The target is a DUF1844 domain-containing protein from a Planctomycetaceae bacterium.

Target sequence: MTDETQPTSSEGADEAEARRRDLENLPPPRFETLIQILSTQAVVALGMVPGPNGEVTREMPLARHFIDLLAILEEKTKGNRTPEENRNIDTALHELRIAFTHTSNQLKK

Starting nanobody, numbered sequentially along the chain: QVQLQESGGGLVQAGGSLRLSCAASGSLSDIIFMTWYRQAPGKQREWVATMAGSGMTYYASSVEGRFTLSRDNAKNTVYLQMNSLKPEDTAVYYCNLLDGVREYWGQGTQVTVSS

This is the structural model for those sequences.
């Protein structure tokens, strides 16, 4: 009669649909997008926002790593940026370095 | 010295909107991070949204697309625009500011969303 239970793949289909929407909404490939990617990873590693799994962790060597990568990006692109791009990367480095120092001080107490 | 005061909470029907404000009294250095948290009765405090001084914003998945952060530097005020409110958004909302040296917390403002 009825063949059997229908598969319970509706959750998988919802995730696949969400993935397709994400891919349709990728940020434009601009210099500020690189800054945002590296900055976001640093902010997550500092424990200022949760990671993709919703967990808040504080991984100071990883935060340092992403800040240093952003600093390499700043150095390697000197002379090849618009004024707005200069401001964006300088501001990002400034804020992340302050946040790093603040977080380090809280851990020392 | 510096005190934060949240305002703009209240009772609203599902689907409605509210705008929360967090005003700082006193002198602040440049604010480098602004964060909203919320706490529903019997639950742990939950992160809602963060804005960096550069303007980068981050939102919890439960509020993304519905809530928007903004700030008015001249007034030392941070805003959380909350649209398409759901009963699940009912909580006390707290603002948190980091000005490079110190972290400041507000007292909280109640948001109640009725179905």
């Amino acid at each position: 009669m009825t063949d059997e239970t229908q598969p319970t793949s509706s959750e998988g289909a919802d995730e696949a649909e969400a993935r397709r929407r994400d891919l349709e909404n990728l940020p434009p490939p601009r210099f500020e997008t690189l800054i945002q990617i590296l900055s976001t990873q640093a902010v997550v590693a500092l424990g200022m926002v949760p990671g993709p799994n919703g967990e808040v962790t504080r991984e100071m060597p990883l935060a340092r790593h992403f800040i240093d990568l952003l600093a390499i990006l700043e150095e390697k692109t000197k002379g090849n940026r618009t004024p707005e791009e200069n401001r964006n990367i300088d501001t990002a480095l400034h804020e992340l370095r302050i946040a790093f120092t603040h977080t380090s001080n809280q851990l020392k107490k | 010295q510096v005190q934060l005061q949240e305002s703009g909470g209240g009772l609203v029907q599902a689907g409605g909107s509210l705008r929360l404000s967090c005003a700082a009294s006193g002198s602040l250095s440049d604010i480098i991070f602004m964060t909203w948290y919320r706490q529903a009765p019997g639950k742990q405090r939950e992160w809602v949204a963060t804005m960096a001084g550069s303007g980068m914003t981050y939102y919890a998945s439960s509020v993304e697309g519905r809530f928007t952060l903004s700030r008015d530097n001249a007034k030392n005020t941070v805003y959380l625009q909350m649209n398409s409110l759901k009963p699940e958004d009912t909580a006390v909302y707290y603002c948190n500011l980091l000005d490079g040296v110190r972290e400041y917390w507000g007292q909280g403002t109640q948001v109640t969303v009725s179905s």

All structures and outcomes here are computed rather than measured, and real binding may differ.

Would Phe33Val + Ser54Val + Leu98Phe change the binder's predicted grip on the target?

Prediction: Yes, it is far weaker, and the complex cannot be placed reliably. In the starting binder, CDR1's Phe33 rests against target Val43, Met48 and Ala99, CDR2's Ser54 hydrogen-bonds to target Glu95, and CDR3's Leu98 meets target His102. Losing an aromatic ring, losing a hydroxyl or adding bulk could each be responsible.

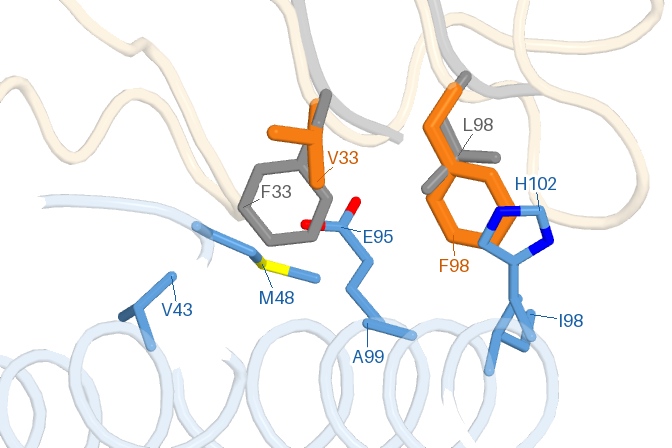
Binder mutations Leu98Phe and Phe33Val near target Val43, Met48 and His102, with old side chains gray, new ones orange and target residues blue. These views use one predicted model apiece and draw its polar contacts as dashes; the discussion ignores those that don't recur across predictions.

Up, down or flat: expected binding after Tyr58His + Gly100Phe?

Prediction: Far down, with no dependable binding arrangement. The binder's Tyr58, in CDR2, hydrogen-bonds to target Thr40 and lies against Thr40 and Val49, while CDR3's Gly100 grazes target Ile98. Histidine may fall short of tyrosine's reach, or phenylalanine may crowd the loop.

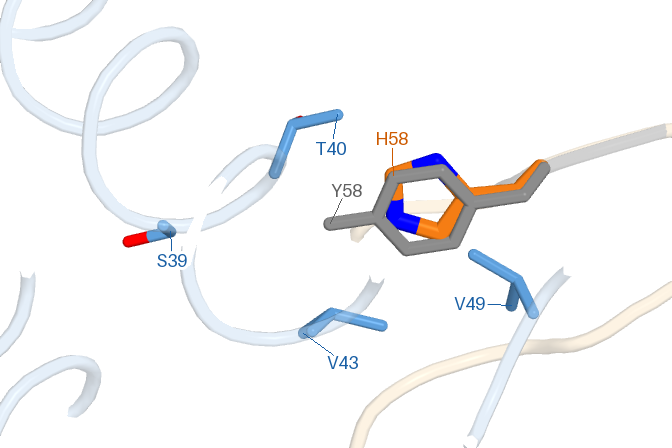
Binder Tyr58His, overlaid on the earlier pose, beside target Thr40, Val43 and Val49.

Consider Phe33Leu + Gly100Thr. Does it raise, lower or preserve modelled binding?

Prediction: It lowers it sharply, leaving the binder's placement uncertain. Leucine is hydrophobic but may not replace the ring against target Val43, Met48 and Ala99. Threonine also adds a branched side chain near target Ile98, so the cause is ambiguous.

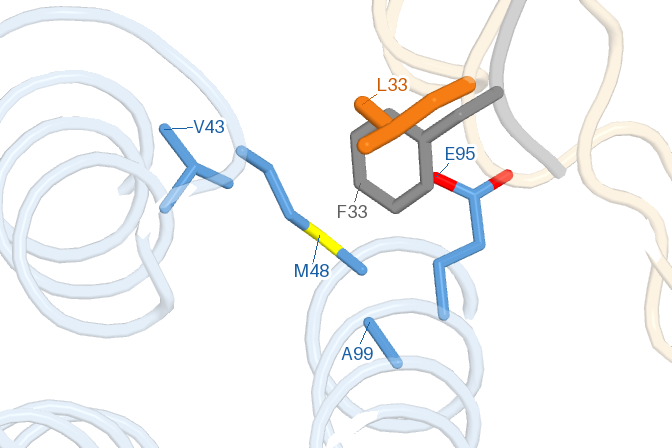
Binder Phe33Leu beside target Val43, Met48 and Ala99.

Is the binder expected to bind better with Ile32Val + Tyr58Glu + Leu98Val?

Prediction: No, far worse, and no trustworthy complex emerges. The valines shorten the binder side chains touching target Ile98 and His102, while glutamate replaces the ring beside target Thr40 and Val49. The combined loss of nonpolar surface is a plausible cause.

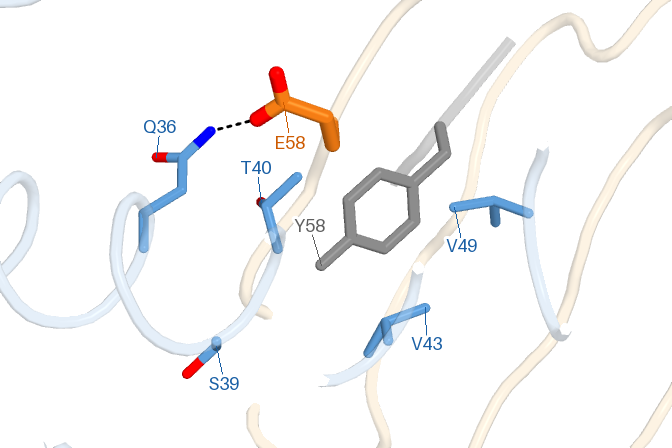
Binder Tyr58Glu beside target Thr40, Val43 and Val49.

Would Ile32Leu + Glu103Gln make any difference to predicted binding?

Prediction: Yes, it becomes much weaker, with no reliable docking. Both changes look mild. One moves a branch in the CDR1 side chain touching target Ile98, and the other neutralizes the CDR3 residue that hydrogen-bonds to target Gln106. This pairing cannot show which matters.

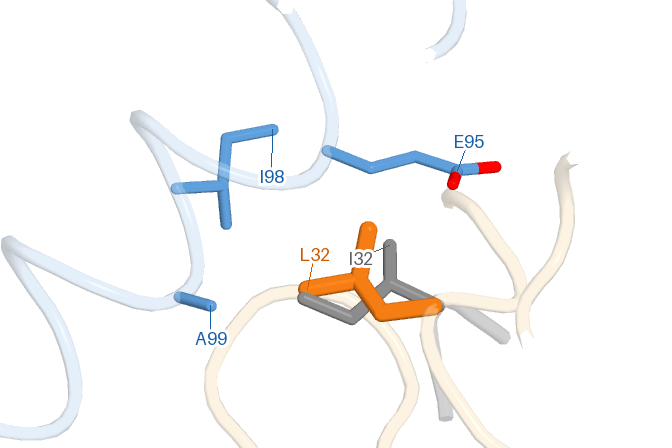
Binder Ile32Leu beside target Glu95, Ile98 and Ala99.

Up, down or flat: computed binding after Tyr58Gly?

Prediction: Steeply down, and the binder no longer settles convincingly on the target. Glycine removes the entire side chain that hydrogen-bonded to target Thr40 and covered Val49. Since this mutation stands alone, it suggests that the binder's Tyr58 is an anchor.

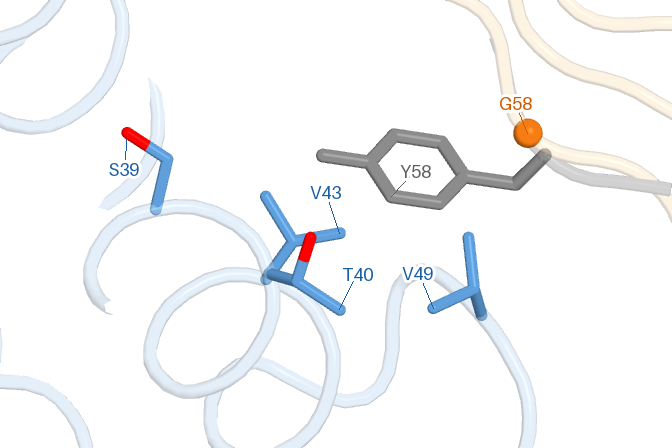
Binder Tyr58Gly beside target Thr40, Val43 and Val49.

Consider Tyr58Glu alone. Does it raise, lower or preserve expected binding?

Prediction: It lowers it greatly, again without a credible complex. Glutamate could in principle accept a hydrogen bond from target Thr40, but it offers Val49 a charge in place of a flat ring. Hydrogen-bonding ability alone seems insufficient here.

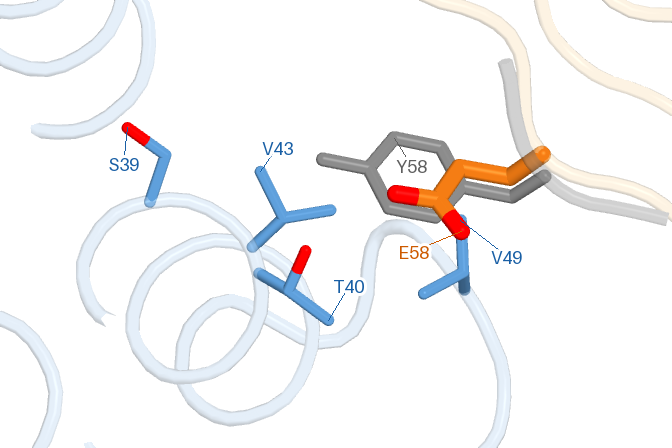
Binder Tyr58Glu, overlaid on the earlier pose, near target Thr40 and Val49.

Is the binder predicted to bind better with Arg102Gly?

Prediction: Yes, better. Neither arginine nor glycine at this CDR3 position touches the target consistently, so the contacts do not explain the gain. An indirect effect on loop shape or charge is possible. This variant becomes the best design so far, and Arg102Gly is carried forward.

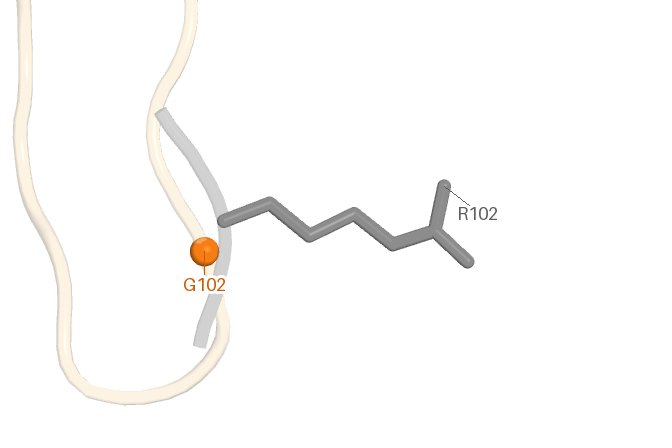
Binder Arg102Gly, with no target residue close enough to draw.

Would Phe33Leu alone change modelled binding relative to the best design so far?

Prediction: Yes, it is far weaker. The binder's Phe33 touches target Val43 and Met48, whereas leucine keeps only Met48. Elsewhere, the hydrogen bond from binder Glu103 to target Gln106 disappears. The larger ring apparently spans this hydrophobic patch and may steady the binder as a whole.

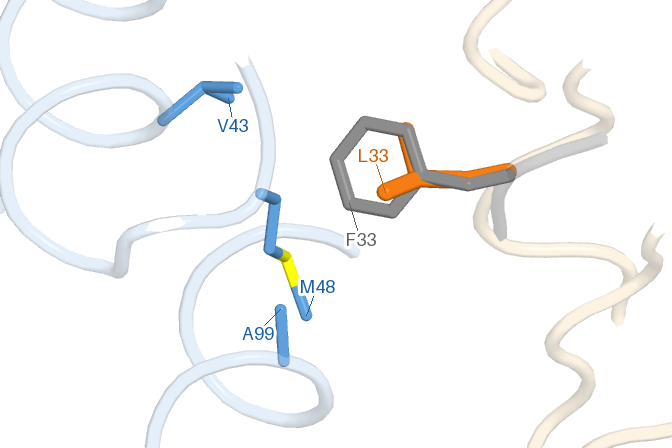
Binder Phe33Leu next to target Val43, Met48 and Ala99.

Up, down or flat: predicted binding after Asp30His + Ile32Arg + Met56Thr?

Prediction: Far down, with the binding geometry unresolved. In CDR1, Asp30 only brushes target His94, while Ile32 lies against target Glu95 and Ile98. CDR2's Met56 contacts target Gln36 and Ser39. Arginine may suit the nonpolar Ile98 poorly, and threonine has less reach than methionine, but neither effect is isolated.

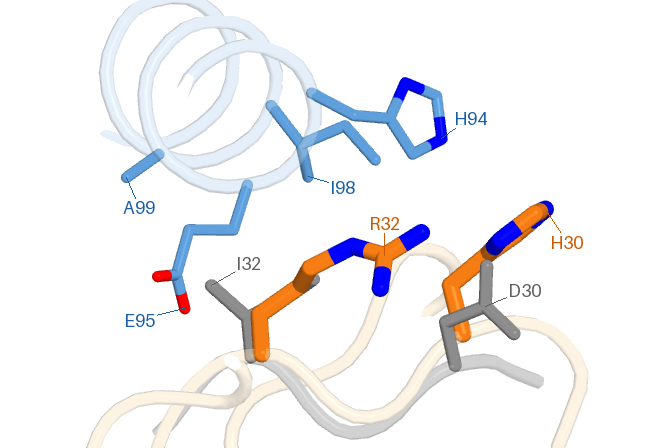
Binder Ile32Arg and Asp30His near target His94, Glu95 and Ile98.

Consider Gly53Phe + Ser54Asp + Gly100Leu. Does it raise, lower or preserve computed binding?

Prediction: It lowers it severely, and no firm placement is found. The binder's Gly53 and Ser54, both in CDR2, make backbone hydrogen bonds to target Glu95. Phenylalanine could crowd that close approach, and aspartate could repel the glutamate. Leucine adds further bulk near target Ile98.

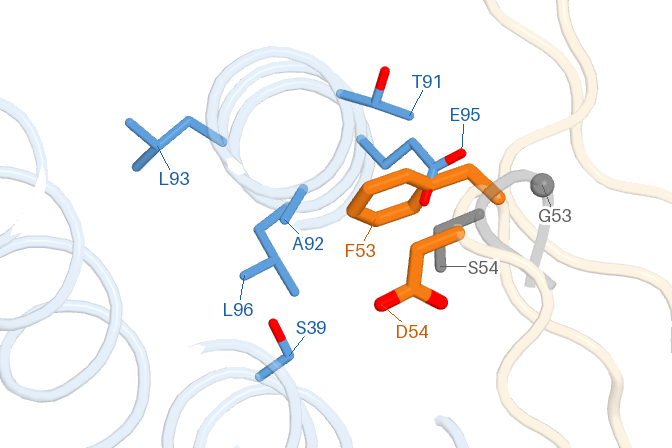
Binder Gly53Phe and Ser54Asp, overlaid on the earlier pose, near target Ala92 and Glu95.

Is binding expected to improve with Asp30Asn + Met56Thr + Leu98Ile?

Prediction: No, it is far worse. Binder Asn30 skims target His94 as aspartate did. Thr56 loses target Ser39 and scarcely reaches Gln36, while the binder's new Ile98 keeps target His102 but trades Ala99 for Met48. The backbone hydrogen bond from binder Gly53 to target Glu95 also goes, suggesting a loosened CDR2, though no single mutation can be blamed.

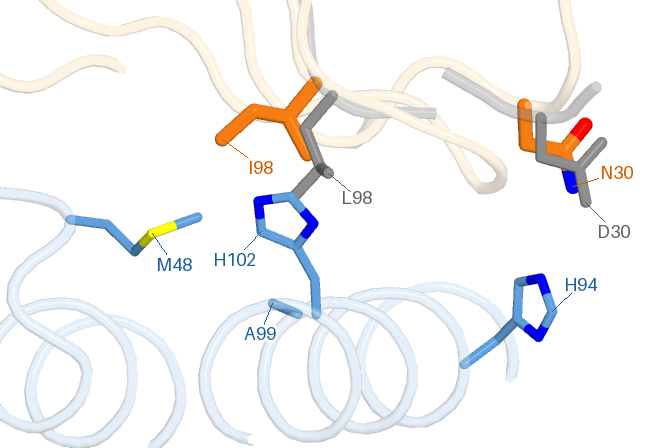
Binder Leu98Ile and Asp30Asn near target Met48, His94, Ala99 and His102.

Would Ile32Glu + Tyr58Asn alter predicted binding?

Prediction: Yes, it is much weaker, and the complex is too uncertain to interpret. Glutamate brings a negative charge to the binder position touching target Glu95 and Ile98. Asparagine removes the ring that now contacts target Thr40, Val43 and Val49. Either change could be costly.

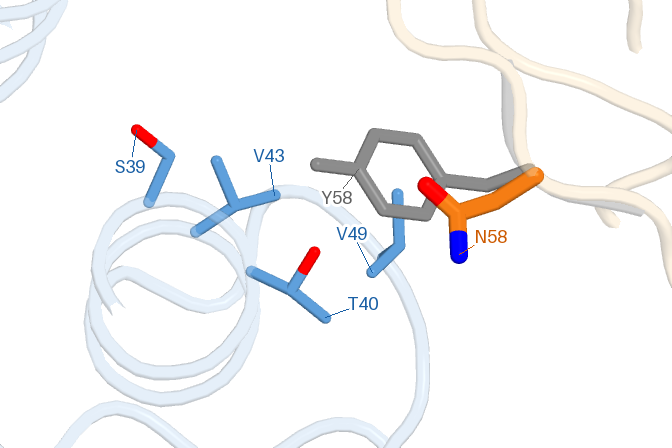
Binder Tyr58Asn, overlaid on the earlier pose, beside target Thr40, Val43 and Val49.

Up, down or flat: modelled binding after Leu28Ile?

Prediction: Essentially flat. This CDR1 position makes no lasting contact with the target before or after, which probably explains why a similar side chain makes little difference. The mutation is not kept.

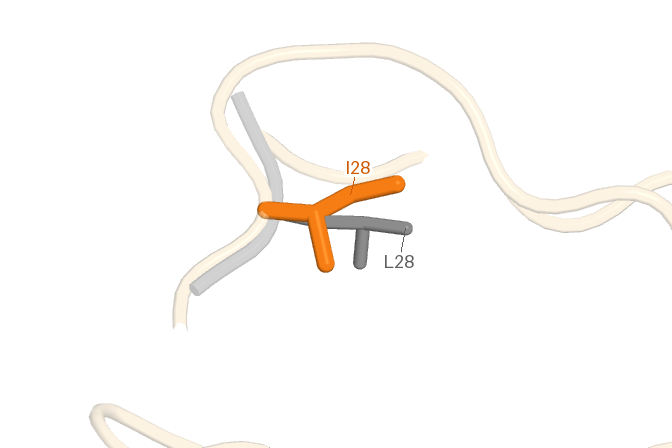
Binder Leu28Ile, with no target residue near enough to show.

Consider Gly100Leu alone. Does it raise, lower or preserve expected binding?

Prediction: It lowers it greatly. Leucine makes real contact with target Ile98, which glycine only grazed, so the contacts do not account for the loss. A bulky side chain may strain the binder's CDR3 loop. More hydrophobic contact is not automatically an improvement.

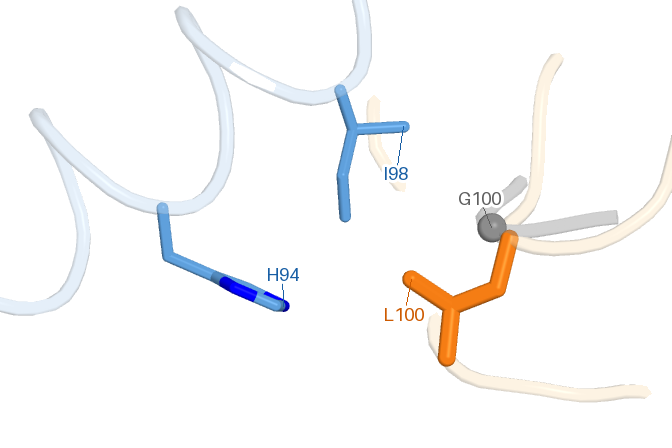
Binder Gly100Leu beside target His94 and Ile98.

Is the binder predicted to bind better with Ile32Leu + Met56Ile + Gly100Ser?

Prediction: Yes, better. Binder Leu32 keeps the contacts with target Glu95 and Ile98, Ile56 retains target Gln36 but gives up Ser39, and Ser100 still only brushes target Ile98. Elsewhere, binder Phe33 gains target Glu95, while binder Thr50 loses target Val49. The fit may have shifted favorably, but no one mutation can take the credit. All three are carried forward in the new best design so far.

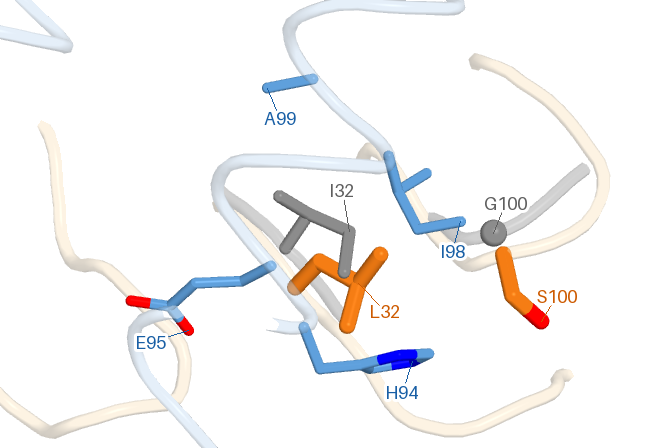
Binder Ile32Leu and Gly100Ser near target His94, Glu95 and Ile98.

Would Glu103Gln alone change computed binding relative to the best design so far?

Prediction: Yes, it is far weaker. The binder's Glu103 hydrogen-bonds to target His102 and Gln106 and lies against His102, whereas glutamine makes only glancing contact with either. Binder Leu98 also loses target Ala99, and a new hydrogen bond between binder Asp30 and target His94 does not compensate. The charged carboxylate seems to matter, which may also explain the earlier decline with Ile32Leu + Glu103Gln.

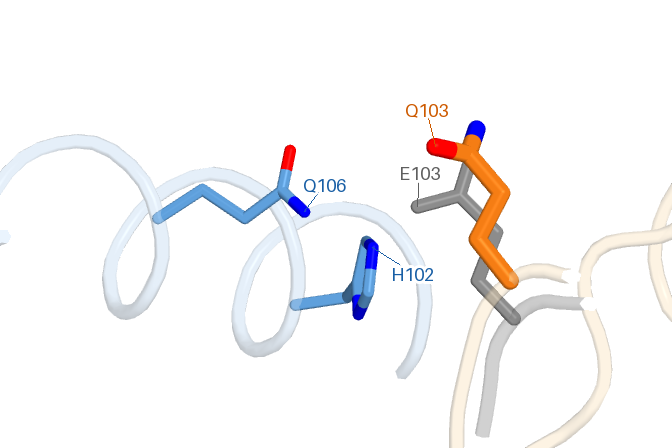
Binder Glu103Gln beside target His102 and Gln106.

Up, down or flat: predicted binding after Phe33Leu + Ser54Lys + Leu98Tyr?

Prediction: Far down, with no believable arrangement of the pair. Phe33Leu was already costly alone. Lysine might pair with target Glu95, but it replaces a serine already hydrogen-bonded there, and tyrosine may be too large beside target Ala99 and His102. Their separate effects remain unknown.

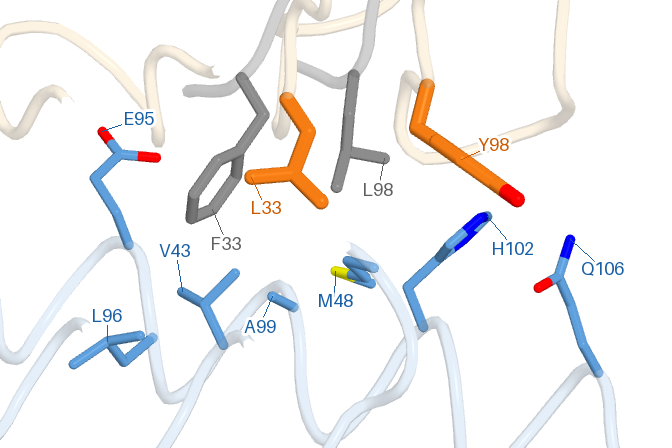
Binder Phe33Leu and Leu98Tyr near target Val43, Met48, Ala99 and His102.

Consider Leu32Phe + Gly53Ser. Does it raise, lower or preserve modelled binding?

Prediction: It raises it. Binder Phe32 keeps target Glu95 and Ile98 and extends to His94. Ser53 preserves the backbone hydrogen bond to target Glu95 and adds one through its hydroxyl, while binder Ser54 gains contact with target Ala92. Broader coverage of this helix and extra hydrogen bonding may both contribute. Both mutations are kept.

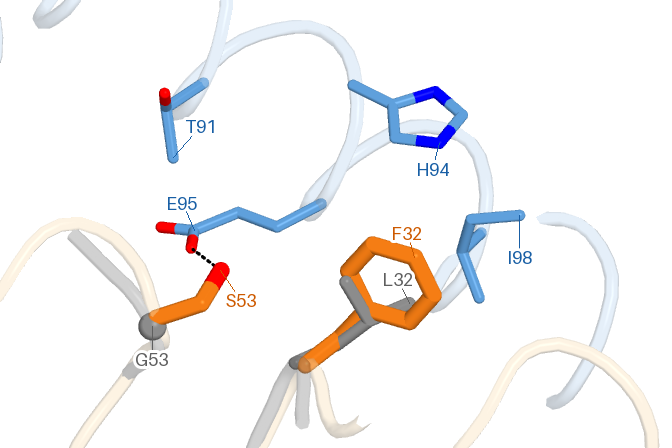
Binder Leu32Phe and Gly53Ser near target His94, Glu95 and Ile98.

That variant is the best design overall, with a confidently modelled interface and far better predicted binding than the start. Its net changes are Ile32Phe + Gly53Ser + Met56Ile + Gly100Ser + Arg102Gly.

Final sequence: QVQLQESGGGLVQAGGSLRLSCAASGSLSDIFFMTWYRQAPGKQREWVATMASSGITYYASSVEGRFTLSRDNAKNTVYLQMNSLKPEDTAVYYCNLLDSVGEYWGQGTQVTVSS

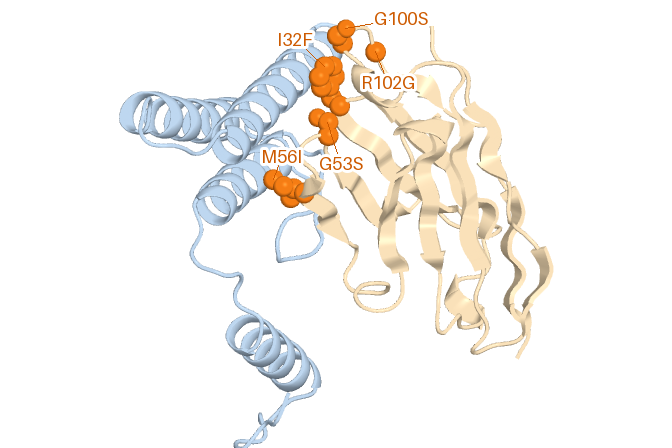
The whole final complex, with the target pale blue, the binder pale orange and side chains that differ from the start as orange spheres.

The predictions favor aromatic side chains over the target's nonpolar patches. The best-supported are binder Phe33, against target Val43, Met48, Glu95 and Ala99, and binder Tyr58, which covers target Val43 and Val49 and hydrogen-bonds to Thr40. Binder Phe32 suits the helix bearing target His94, Glu95 and Ile98. The framework's Trp47, never varied, rests on target Val49 and Pro50.

Target Glu95 appears to want small hydrogen-bond donors, supplied by binder Ser53 and Ser54. Binder Ile56 meets target Gln36, and binder Leu98 fits against target Ala99 and His102, though neither position was changed alone. Glutamate is preferred to glutamine at binder position 103, even though in the final complex it only rests against target His102, without its earlier hydrogen bonds. Elsewhere in CDR3, the predictions favor a small residue at 100 and glycine over arginine at 102.

The clearest things to avoid are removing the rings at binder positions 33 and 58, neutralizing Glu103 and putting a bulky side chain such as leucine at 100. Charges at binder positions 32 and 54 also look unfavorable, although that evidence comes only from combined mutations.